Side-chain replacements in a minibinder against a COQ10 START domain

A phenylalanine on one of the target's helices lay at the center of this binding site, with the binder's second and third helices gathered around it. The target was a coenzyme Q-binding protein COQ10 START domain-containing protein from Bilateria. Nothing was tested at the bench, and all structures and effects on binding are computed predictions.

Target sequence: MKLAQRAALGYMGGATRTLMRYSMNQMFDVVSEVEHYHKFVPYCKKSQVTSRRPGFLKADLVVGFPPVVESYTSSVTLARPHLVRAVCTEGKLFNHLLTIWKFSPGIHGQPDTCTLDFSVSFEFRSMIHSQMAHVFFSDAVRKNVNSFLVEAQRRYGKESILARRPQIVETS

Starting binder, 66 residues: MMSLEEIAREVRRVRRAGGADADEQLLQIAKRAKAEAREALRERGEEDDVDEIIQLLFLFVKLLRE

A model of the two together, with the target as the first chain:
């Protein structure tokens, strides 16, 4: 589905691409450890893994800026070290939220780098909610992706973070 | 620049009045609020700090639920 078509139906989406001075496995670890999100993801108040099996987990998430809070369950598919794909159903703002993190080689010959591709799409309950969310979307996405960069820096050292800010590559 | 209270007052006024163009009016309020906040951040050299922008998102979510 094209991003413009999704927006017209109450869907919205976008994507970023970031060169990371951390390996694919390092960044996969930061993104896949959903139980730690409440410590570093902006406005995430709770992040509790409720079930786990090879290649899959479910987590209960609470996000918001009080008094506005959303709760939802994320079903996460994991394919180390290349993919973290999360599907969230039913929030008060949206019916469906899909996020996809992809990790690929970064700088040729430098295995301590990777390319991080993040994409997100959501289905909103109404057109006005979709259009309203679109107004703020790029800022929210950039803040969210940046929090993972900062967490990588905390875990693995600051020198790896100098590559680039997230680049918005696609929005609806 | 609109304050959070002014934004809330305008959103509530538009919703109370209703009308065929209410949704477009609400969207324009959001766009104006974001543009003003972003310019203020740029003037302070803080264009990378989007917390104020994200606070606007949560404010609009709250107001649209009322």
């Amino acid at each position: 589905m094209k991003l413009a078509q999704r927006a017209a139906l109450g869907y919205m989406g976008g994507a970023t691409r970031t060169l990371m001075r951390y390996s694919m496995n390092q960044m996969f670890d930061v993104v896949s450890e959903v139980e730690h999100y409440h410590k570093f993801v902006p406005y995430c108040k709770k992040s509790q893994v409720t079930s786990r099996r090879p290649g899959f987990l479910k987590a209960d998430l609470v996000v918001g800026f009080p008094p506005v809070v959303e709760s939802y369950t994320s079903s996460v598919t994991l394919a180390r070290p290349h993919l973290v794909r999360a599907v969230c159903t039913e929030g008060k703002l949206f019916n469906h939220l899909l996020t996809i993190w992809k990790f690929s080689p970064g700088i040729h010959g430098q295995p301590d780098t990777c390319t991080l591709d993040f994409s997100v799409s959501f289905e909103f309950r109404s057109m006005i909610h979709s259009q309203m969310a679109h107004v703020f979307f790029s800022d929210a996405v950039r803040k969210n992706v940046n929090s993972f960069l900062v967490e990588a820096q905390r875990r693995y050292g600051k020198e790896s973070i100098l590559a680039r800010r997230p680049q918005i590559v696609e929005t609806s | 620049m609109m304050s959070l209270e002014e934004i809330a007052r305008e959103v509530r006024r538009v919703r109370r009045a209703g009308g065929a163009d209410a949704d477009e009016q609400l969207l324009q309020i959001a766009k104006r609020a974001k543009a003003e906040a972003r310019e203020a951040l740029r003037e302070r050299g803080e264009e990378d700090d989007v917390d104020e922008i994200i606070q606007l998102l949560f404010l609009f979510v709250k107001l649209l639920r009322e």

Each design was built on, and compared with, the best design so far, initially the starting binder. Replaced residues always belong to the binder, and the residues they touch belong to the target.

1. The first design combined Lys34 to Met with Glu47 to Gln. Lys34, in the second helix, had touched target Val135 and Phe136, hydrogen-bonded to the Val135 backbone and formed a salt bridge with Asp139; Glu47, in a loop, had no steady partner. The modelled interaction got weaker. Met34 kept the nonpolar contacts and reached Met132, but the pose shifted, perhaps because methionine can supply neither of lysine's polar bonds.

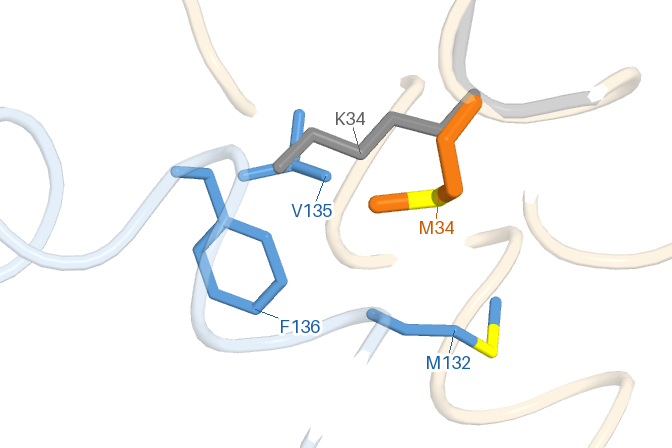
Lys34 to Met near target Met132, Val135 and Phe136, with the old binder laid onto the new pose (old side chain gray, new orange, target blue). Each close-up shows one of several predicted models, with close polar atoms joined by dashes; only those that persist from model to model count as bonds in the text.

2. Lys34 to Tyr came with Leu57 to Phe, in the third helix, where leucine had rested against target Phe136. Predicted binding was essentially unchanged, so neither was kept. Tyr34 traded the salt bridge for a hydrogen bond to Asp139 and lost the backbone bond, while Phe57 added Phe122, Phe137 and Ala140. Gains and losses may have cancelled.

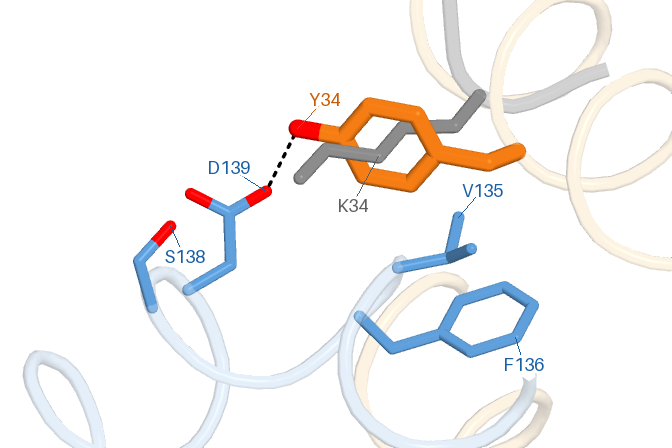
Lys34 to Tyr beside target Val135, Phe136, Ser138 and Asp139.

3. Leu27 to Gly and Ala30 to Leu altered the second helix, where Leu27 had met target Gln131 and Ala30 had met Met132 and Phe136. The pair was predicted to be severely damaging. No reliable pose emerged; glycine may have loosened the helix, or leucine may have crowded the target.

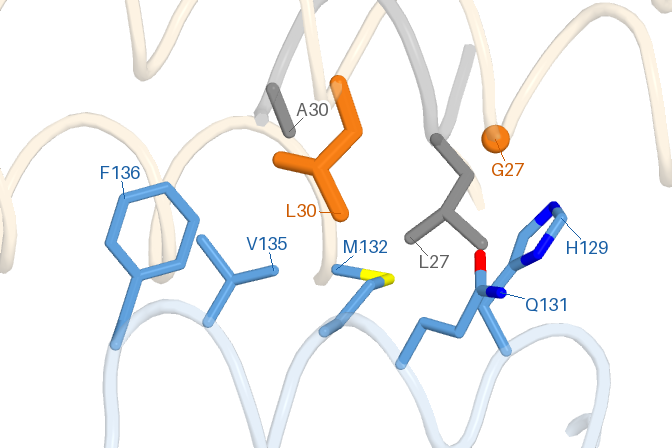
Leu27 to Gly and Ala30 to Leu near target Gln131, Met132 and Phe136.

4. The next replacements were Ile53 to Asp and Lys62 to Tyr, both in the third helix. Ile53 had touched target Phe136 and Asp139, and Lys62 had touched Val68. The modelled interaction got much weaker, and the binder's placement became uncertain. Asp53 would plausibly clash electrostatically with Asp139 while offering the aromatic ring little.

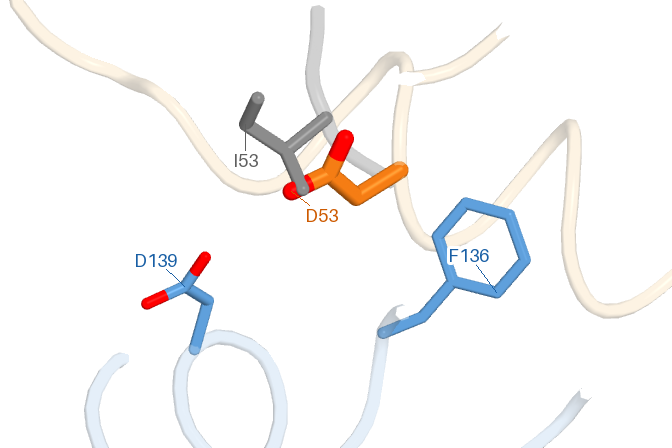
Ile53 to Asp with target Phe136 and Asp139.

5. Ile53 to Val was paired with Ile54 to Ser. Besides Ile53's contacts with target Phe136 and Asp139, this involved Ile54's with Tyr43, Ala140 and Lys143. Modelled binding weakened. Val53 retained its partners, but Ser54 reached only Tyr43, suggesting that a small polar side chain left this space underfilled.

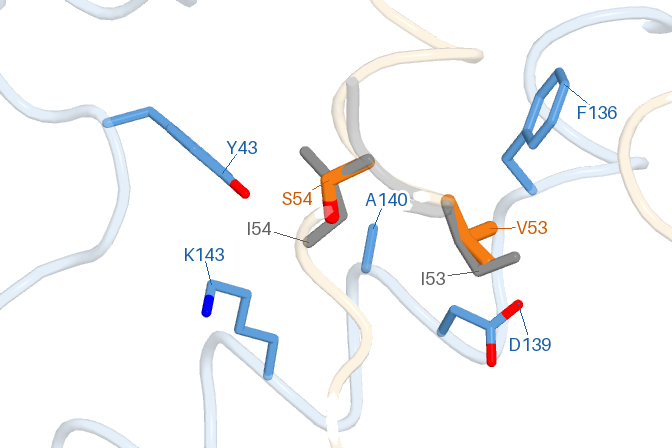
Ile53 to Val and Ile54 to Ser among target Tyr43, Phe136, Asp139, Ala140 and Lys143.

6. Gln28 to Arg and Leu41 to Ala, at second-helix positions without steady target contacts, accompanied Lys62 to Tyr beside target Val68. The set was predicted to be advantageous and became the best design so far. Tyr62 still touched Val68, a reasonable partner for a ring, while binder Gln55 gained target Tyr43 and binder Leu64 gained a backbone hydrogen bond with His129. Credit could not be divided, but the result implicated Asp53 in design 4.

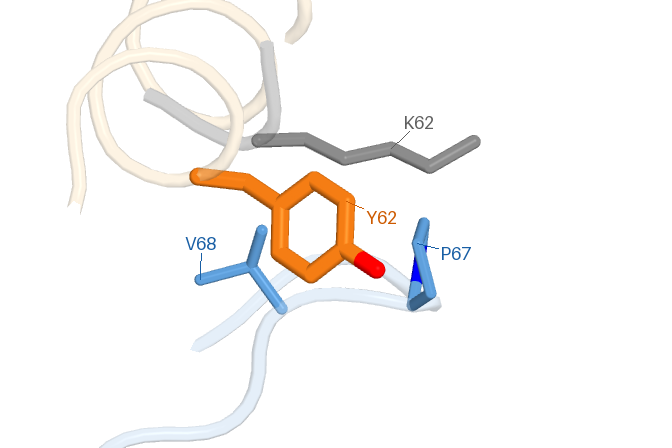
Lys62 to Tyr next to target Pro67 and Val68.

7. Asp51 to His and Leu56 to Phe followed in the third helix. Asp51 had made a hydrogen bond to target Tyr43 and a salt bridge with Lys143, and Leu56 had adjoined Phe136. Predicted binding fell sharply, leaving no dependable pose. Losing the negative charge or crowding Phe136 could each have been responsible.

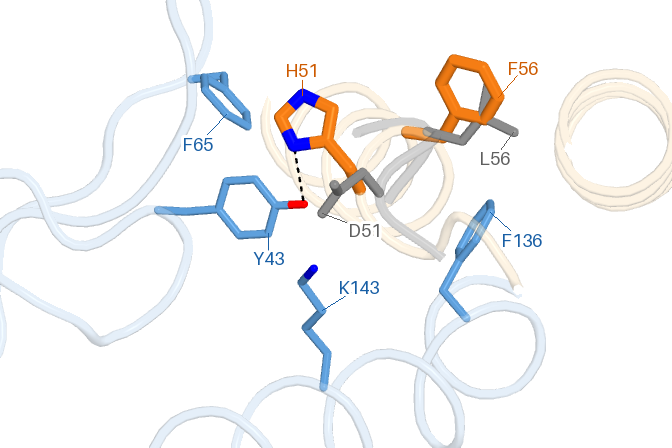
Asp51 to His and Leu56 to Phe near target Tyr43, Phe136 and Lys143.

8. This design carried Gln55 to Trp, Phe58 to Leu and Tyr62 to Val along one face of the third helix. Gln55 had contacted target Tyr43 and Phe65; Phe58 had spanned those plus Gly64 and Val68; Tyr62 had met Val68. The combination was predicted to be highly damaging. The complex could not be modelled with confidence, possibly because so much bulk was redistributed against the target's strand residues.

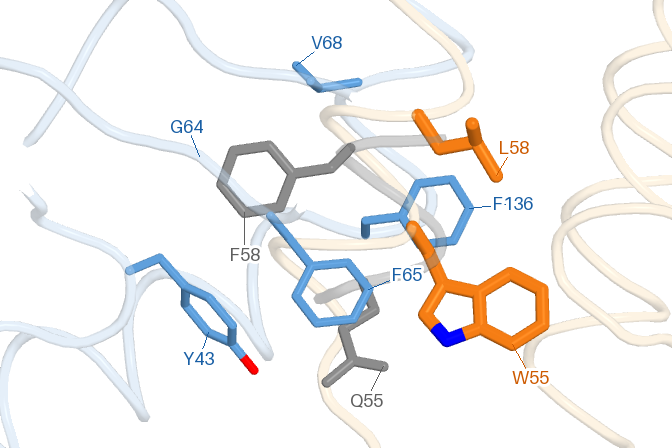
Gln55 to Trp and Phe58 to Leu near target Tyr43, Phe65 and Val68, with the variant laid onto the earlier pose.

9. Leu26 to Ile and Arg38 to Gln changed second-helix residues that had touched target Ile128 and formed a salt bridge with Asp139, respectively. Both together were predicted to be tolerated, without a gain, and were set aside. Ile26 only grazed Met132, and Gln38 only grazed Asp139. Arg38's bridge seemed dispensable here, perhaps because binder Lys34 could also supply a positive charge.

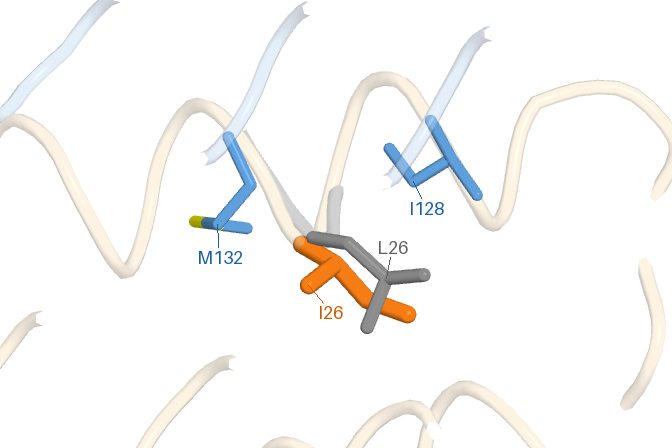
Leu26 to Ile near target Ile128 and Met132.

10. Leu27 to Trp, Ile54 to Val and Leu56 to Lys were made together. Leu27 had by now lain against target Ile128, Gln131 and Met132, Ile54 against Tyr43, Ala140 and Lys143, and Leu56 against Phe136. A far weaker interaction was modelled, with no trustworthy pose. A charge beside Phe136 was one plausible cause, though the altered bulk elsewhere could also have mattered.

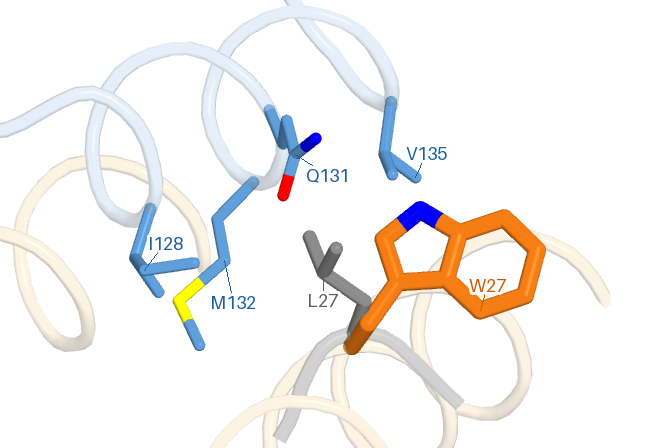
Leu27 to Trp with target Ile128, Gln131, Met132 and Val135.

11. Asp23 to Gly and Ala30 to Val revisited the second helix, where Asp23 had abutted target Ile128 and Ala30 had touched Met132 and Phe136. The modelled interaction got stronger, making this the best design so far. Gly23 scarcely reached Ile128, and Val30 lay against Val135 and Phe136. A modestly larger nonpolar group may have fitted better, or removing an acid beside Ile128 may have helped.

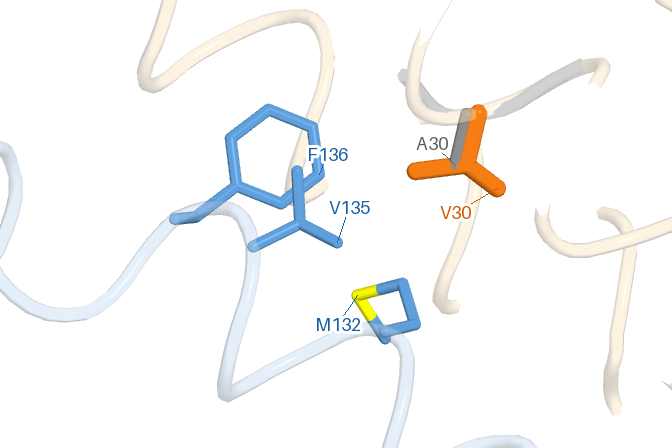
Ala30 to Val beside target Met132, Val135 and Phe136.

12. In the third helix, Ile54 to Gln was combined with Val61 to Tyr. Ile54 had touched target Tyr43, Asp139 and Ala140, and Val61 had touched Val68 and Leu93. The effect was predicted to be very damaging. Gln54 retained only Tyr43, Tyr61 exchanged Val68 for Glu70, and binder Asp51 lost its hydrogen bond to Tyr43. As with serine, a polar residue seemed ill suited to position 54, although Tyr61 may have contributed.

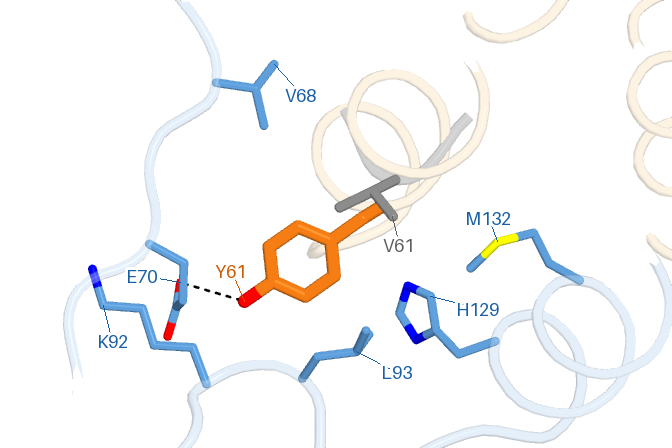
Val61 to Tyr near target Val68, Glu70 and Leu93.

13. Leu27 to Glu and Leu57 to Gly replaced leucines that had contacted target Gln131 and the Met132–Phe136 patch, respectively. The modelled interaction got weaker. Glu27 found a hydrogen bond to His134, but Gly57 hardly reached Phe136. The new bond probably could not repay the lost hydrophobic contact and glycine's poor helix-forming tendency.

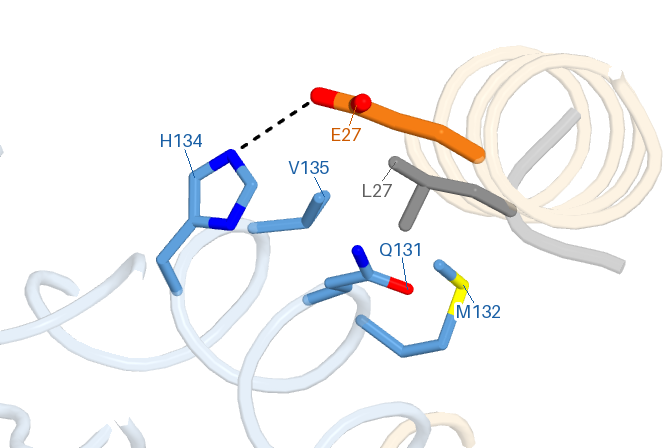
Leu27 to Glu near target Gln131, Met132 and His134.

14. Leu57 to Phe and Phe58 to Leu swapped neighbors, the former facing target Met132 and Phe136, the latter Tyr43, Gly64, Phe65 and Val68. The swap was predicted to be damaging. Phe57 added Ala133 and Leu58 kept the same partners, so the contacts alone did not explain it. Leucine may have covered that broad surface less fully than a ring.

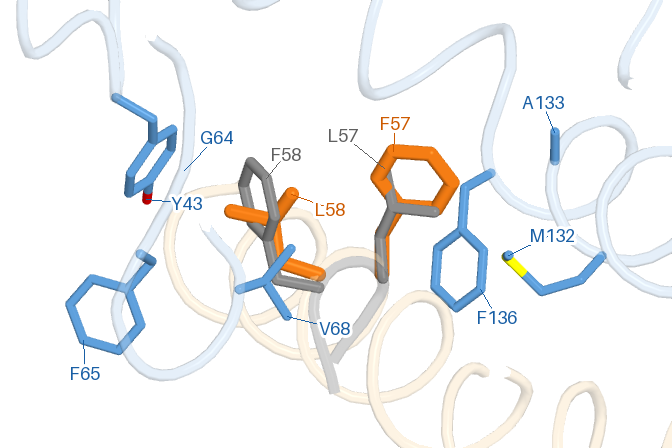
Leu57 to Phe and Phe58 to Leu among target Tyr43, Phe65, Val68, Met132 and Phe136.

15. Leu26 to His, Ile53 to Leu and Phe60 to Ile came next. Leu26 had met target Ile128, Ile53 had met Phe136 and Asp139, and Phe60, in the third helix, had met Met132 and Phe136. Modelled binding became much weaker, and the pose was unresolved. Side-chain shape around Phe136 may have mattered, as may the polarity of His26.

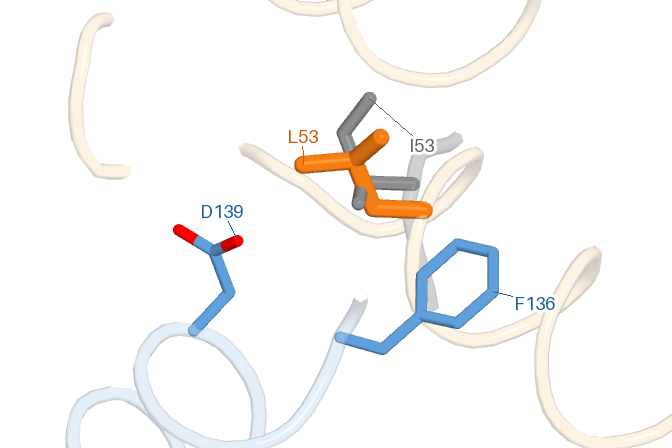
Ile53 to Leu beside target Phe136 and Asp139.

16. Leu27 to Phe and Lys31 to Glu affected successive turns of the second helix, which had touched target Gln131 and Val135, respectively. Heavy damage to binding was predicted, without a credible pose. The ring may have been too bulky, or the reversed charge unfavorable on a helix facing Asp139.

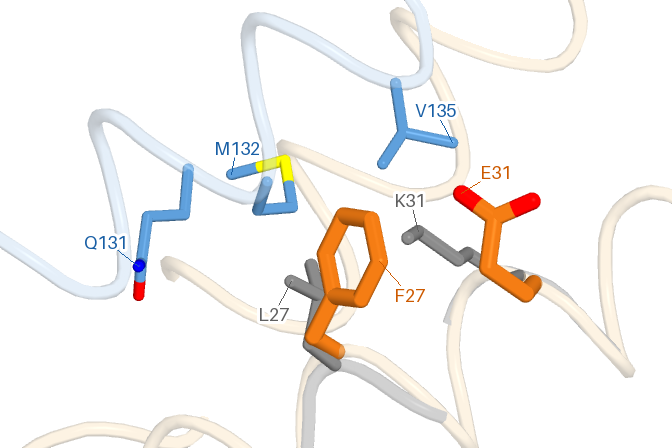
Leu27 to Phe and Lys31 to Glu near target Gln131, Met132 and Val135, with the variant laid onto the earlier pose.

17. Leu26 to Ile, beside target Ile128, was joined by Leu57 to Phe, beside Met132 and Phe136. The predicted interaction strengthened, and this became the best design so far. Ile26 kept Ile128, while Phe57 extended its contacts to Ala133. The ring likely filled this hydrophobic patch better, with its benefit perhaps masked in designs 2 and 14, but neither replacement was tested alone.

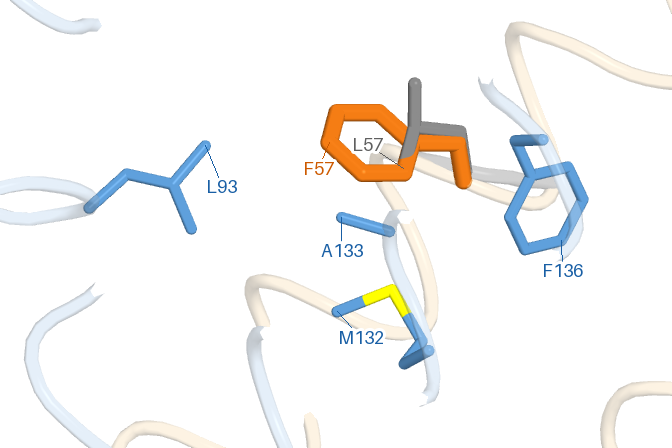
Leu57 to Phe with target Leu93, Met132, Ala133 and Phe136.

18. Lys31 to Leu and Lys34 to Tyr replaced lysines that had both touched target Val135, with Lys34 also meeting Phe136 and bonding to Asp139 and the Val135 backbone. The pair was predicted to be damaging. Leu31 kept its contact, whereas Tyr34 again gave up the salt bridge and backbone bond. A neutral hydrogen bond to Asp139 was apparently a poor substitute, though losing Lys31's charge may also have counted.

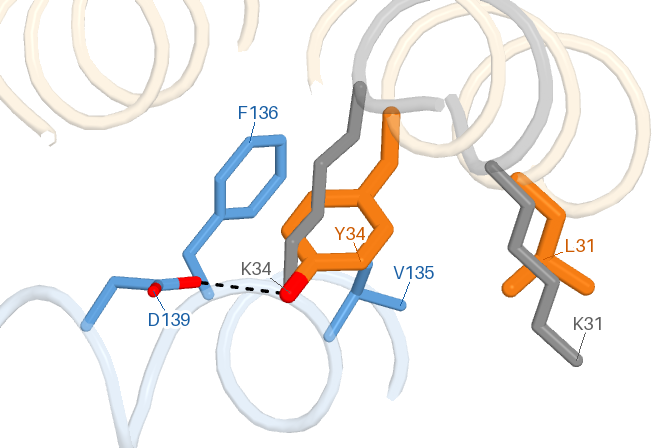
Lys31 to Leu and Lys34 to Tyr near target Val135, Phe136 and Asp139.

19. Ile26 to Met and Val30 to Phe altered residues that had lain against target Ile128 and against Met132, Val135 and Phe136, respectively. The modelled interaction got far weaker. Met26 made only glancing contacts. Phe30 kept valine's partners, but binder Lys34 lost its backbone bond, salt bridge and contact with Phe136, suggesting that the ring had displaced it.

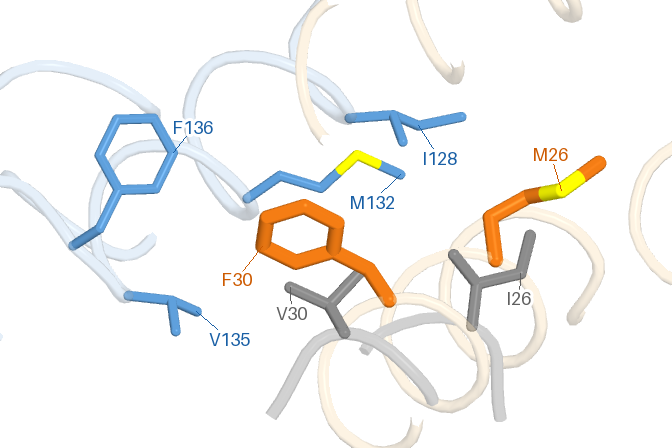
Ile26 to Met and Val30 to Phe near target Ile128, Met132, Val135 and Phe136.

Design 17 was the best overall, with a confidently modelled interface and predicted binding far stronger than at the start. It carried Asp23 to Gly, Leu26 to Ile, Gln28 to Arg, Ala30 to Val, Leu41 to Ala, Leu57 to Phe and Lys62 to Tyr.

Final binder: MMSLEEIAREVRRVRRAGGADAGEQILRIVKRAKAEAREAARERGEEDDVDEIIQLFFLFVYLLRE

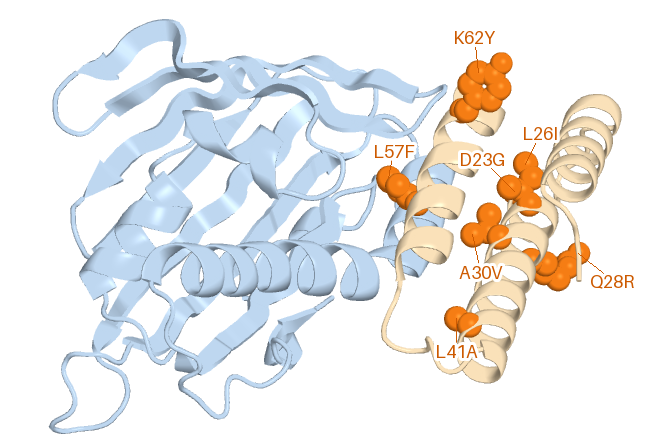
The final complex, with the target pale blue, the binder pale orange and side chains that differ from the start as orange spheres.

Although replacements were always made in groups, the predictions favored a recognizable pattern. Target Phe136 and its neighbor Met132 were best covered by closely fitted nonpolar side chains: binder Val30, Ile53, Leu56, Phe57 and Phe60. Binder Ile54 and Phe58 suited the surface around target Tyr43, with Val61 and Tyr62 against Val68, while Ile26 and Leu27 met Ile128 and Gln131. Complementary charges completed the interface, chiefly binder Lys34 with target Asp139 and binder Asp51 with Lys143. The predictions argued against charged residues beside Phe136, polar ones at binder position 54, glycine at 27 or 57, leucine at 58, large side chains at 27 or 30, and giving up the polar bonds of Lys34 or Asp51.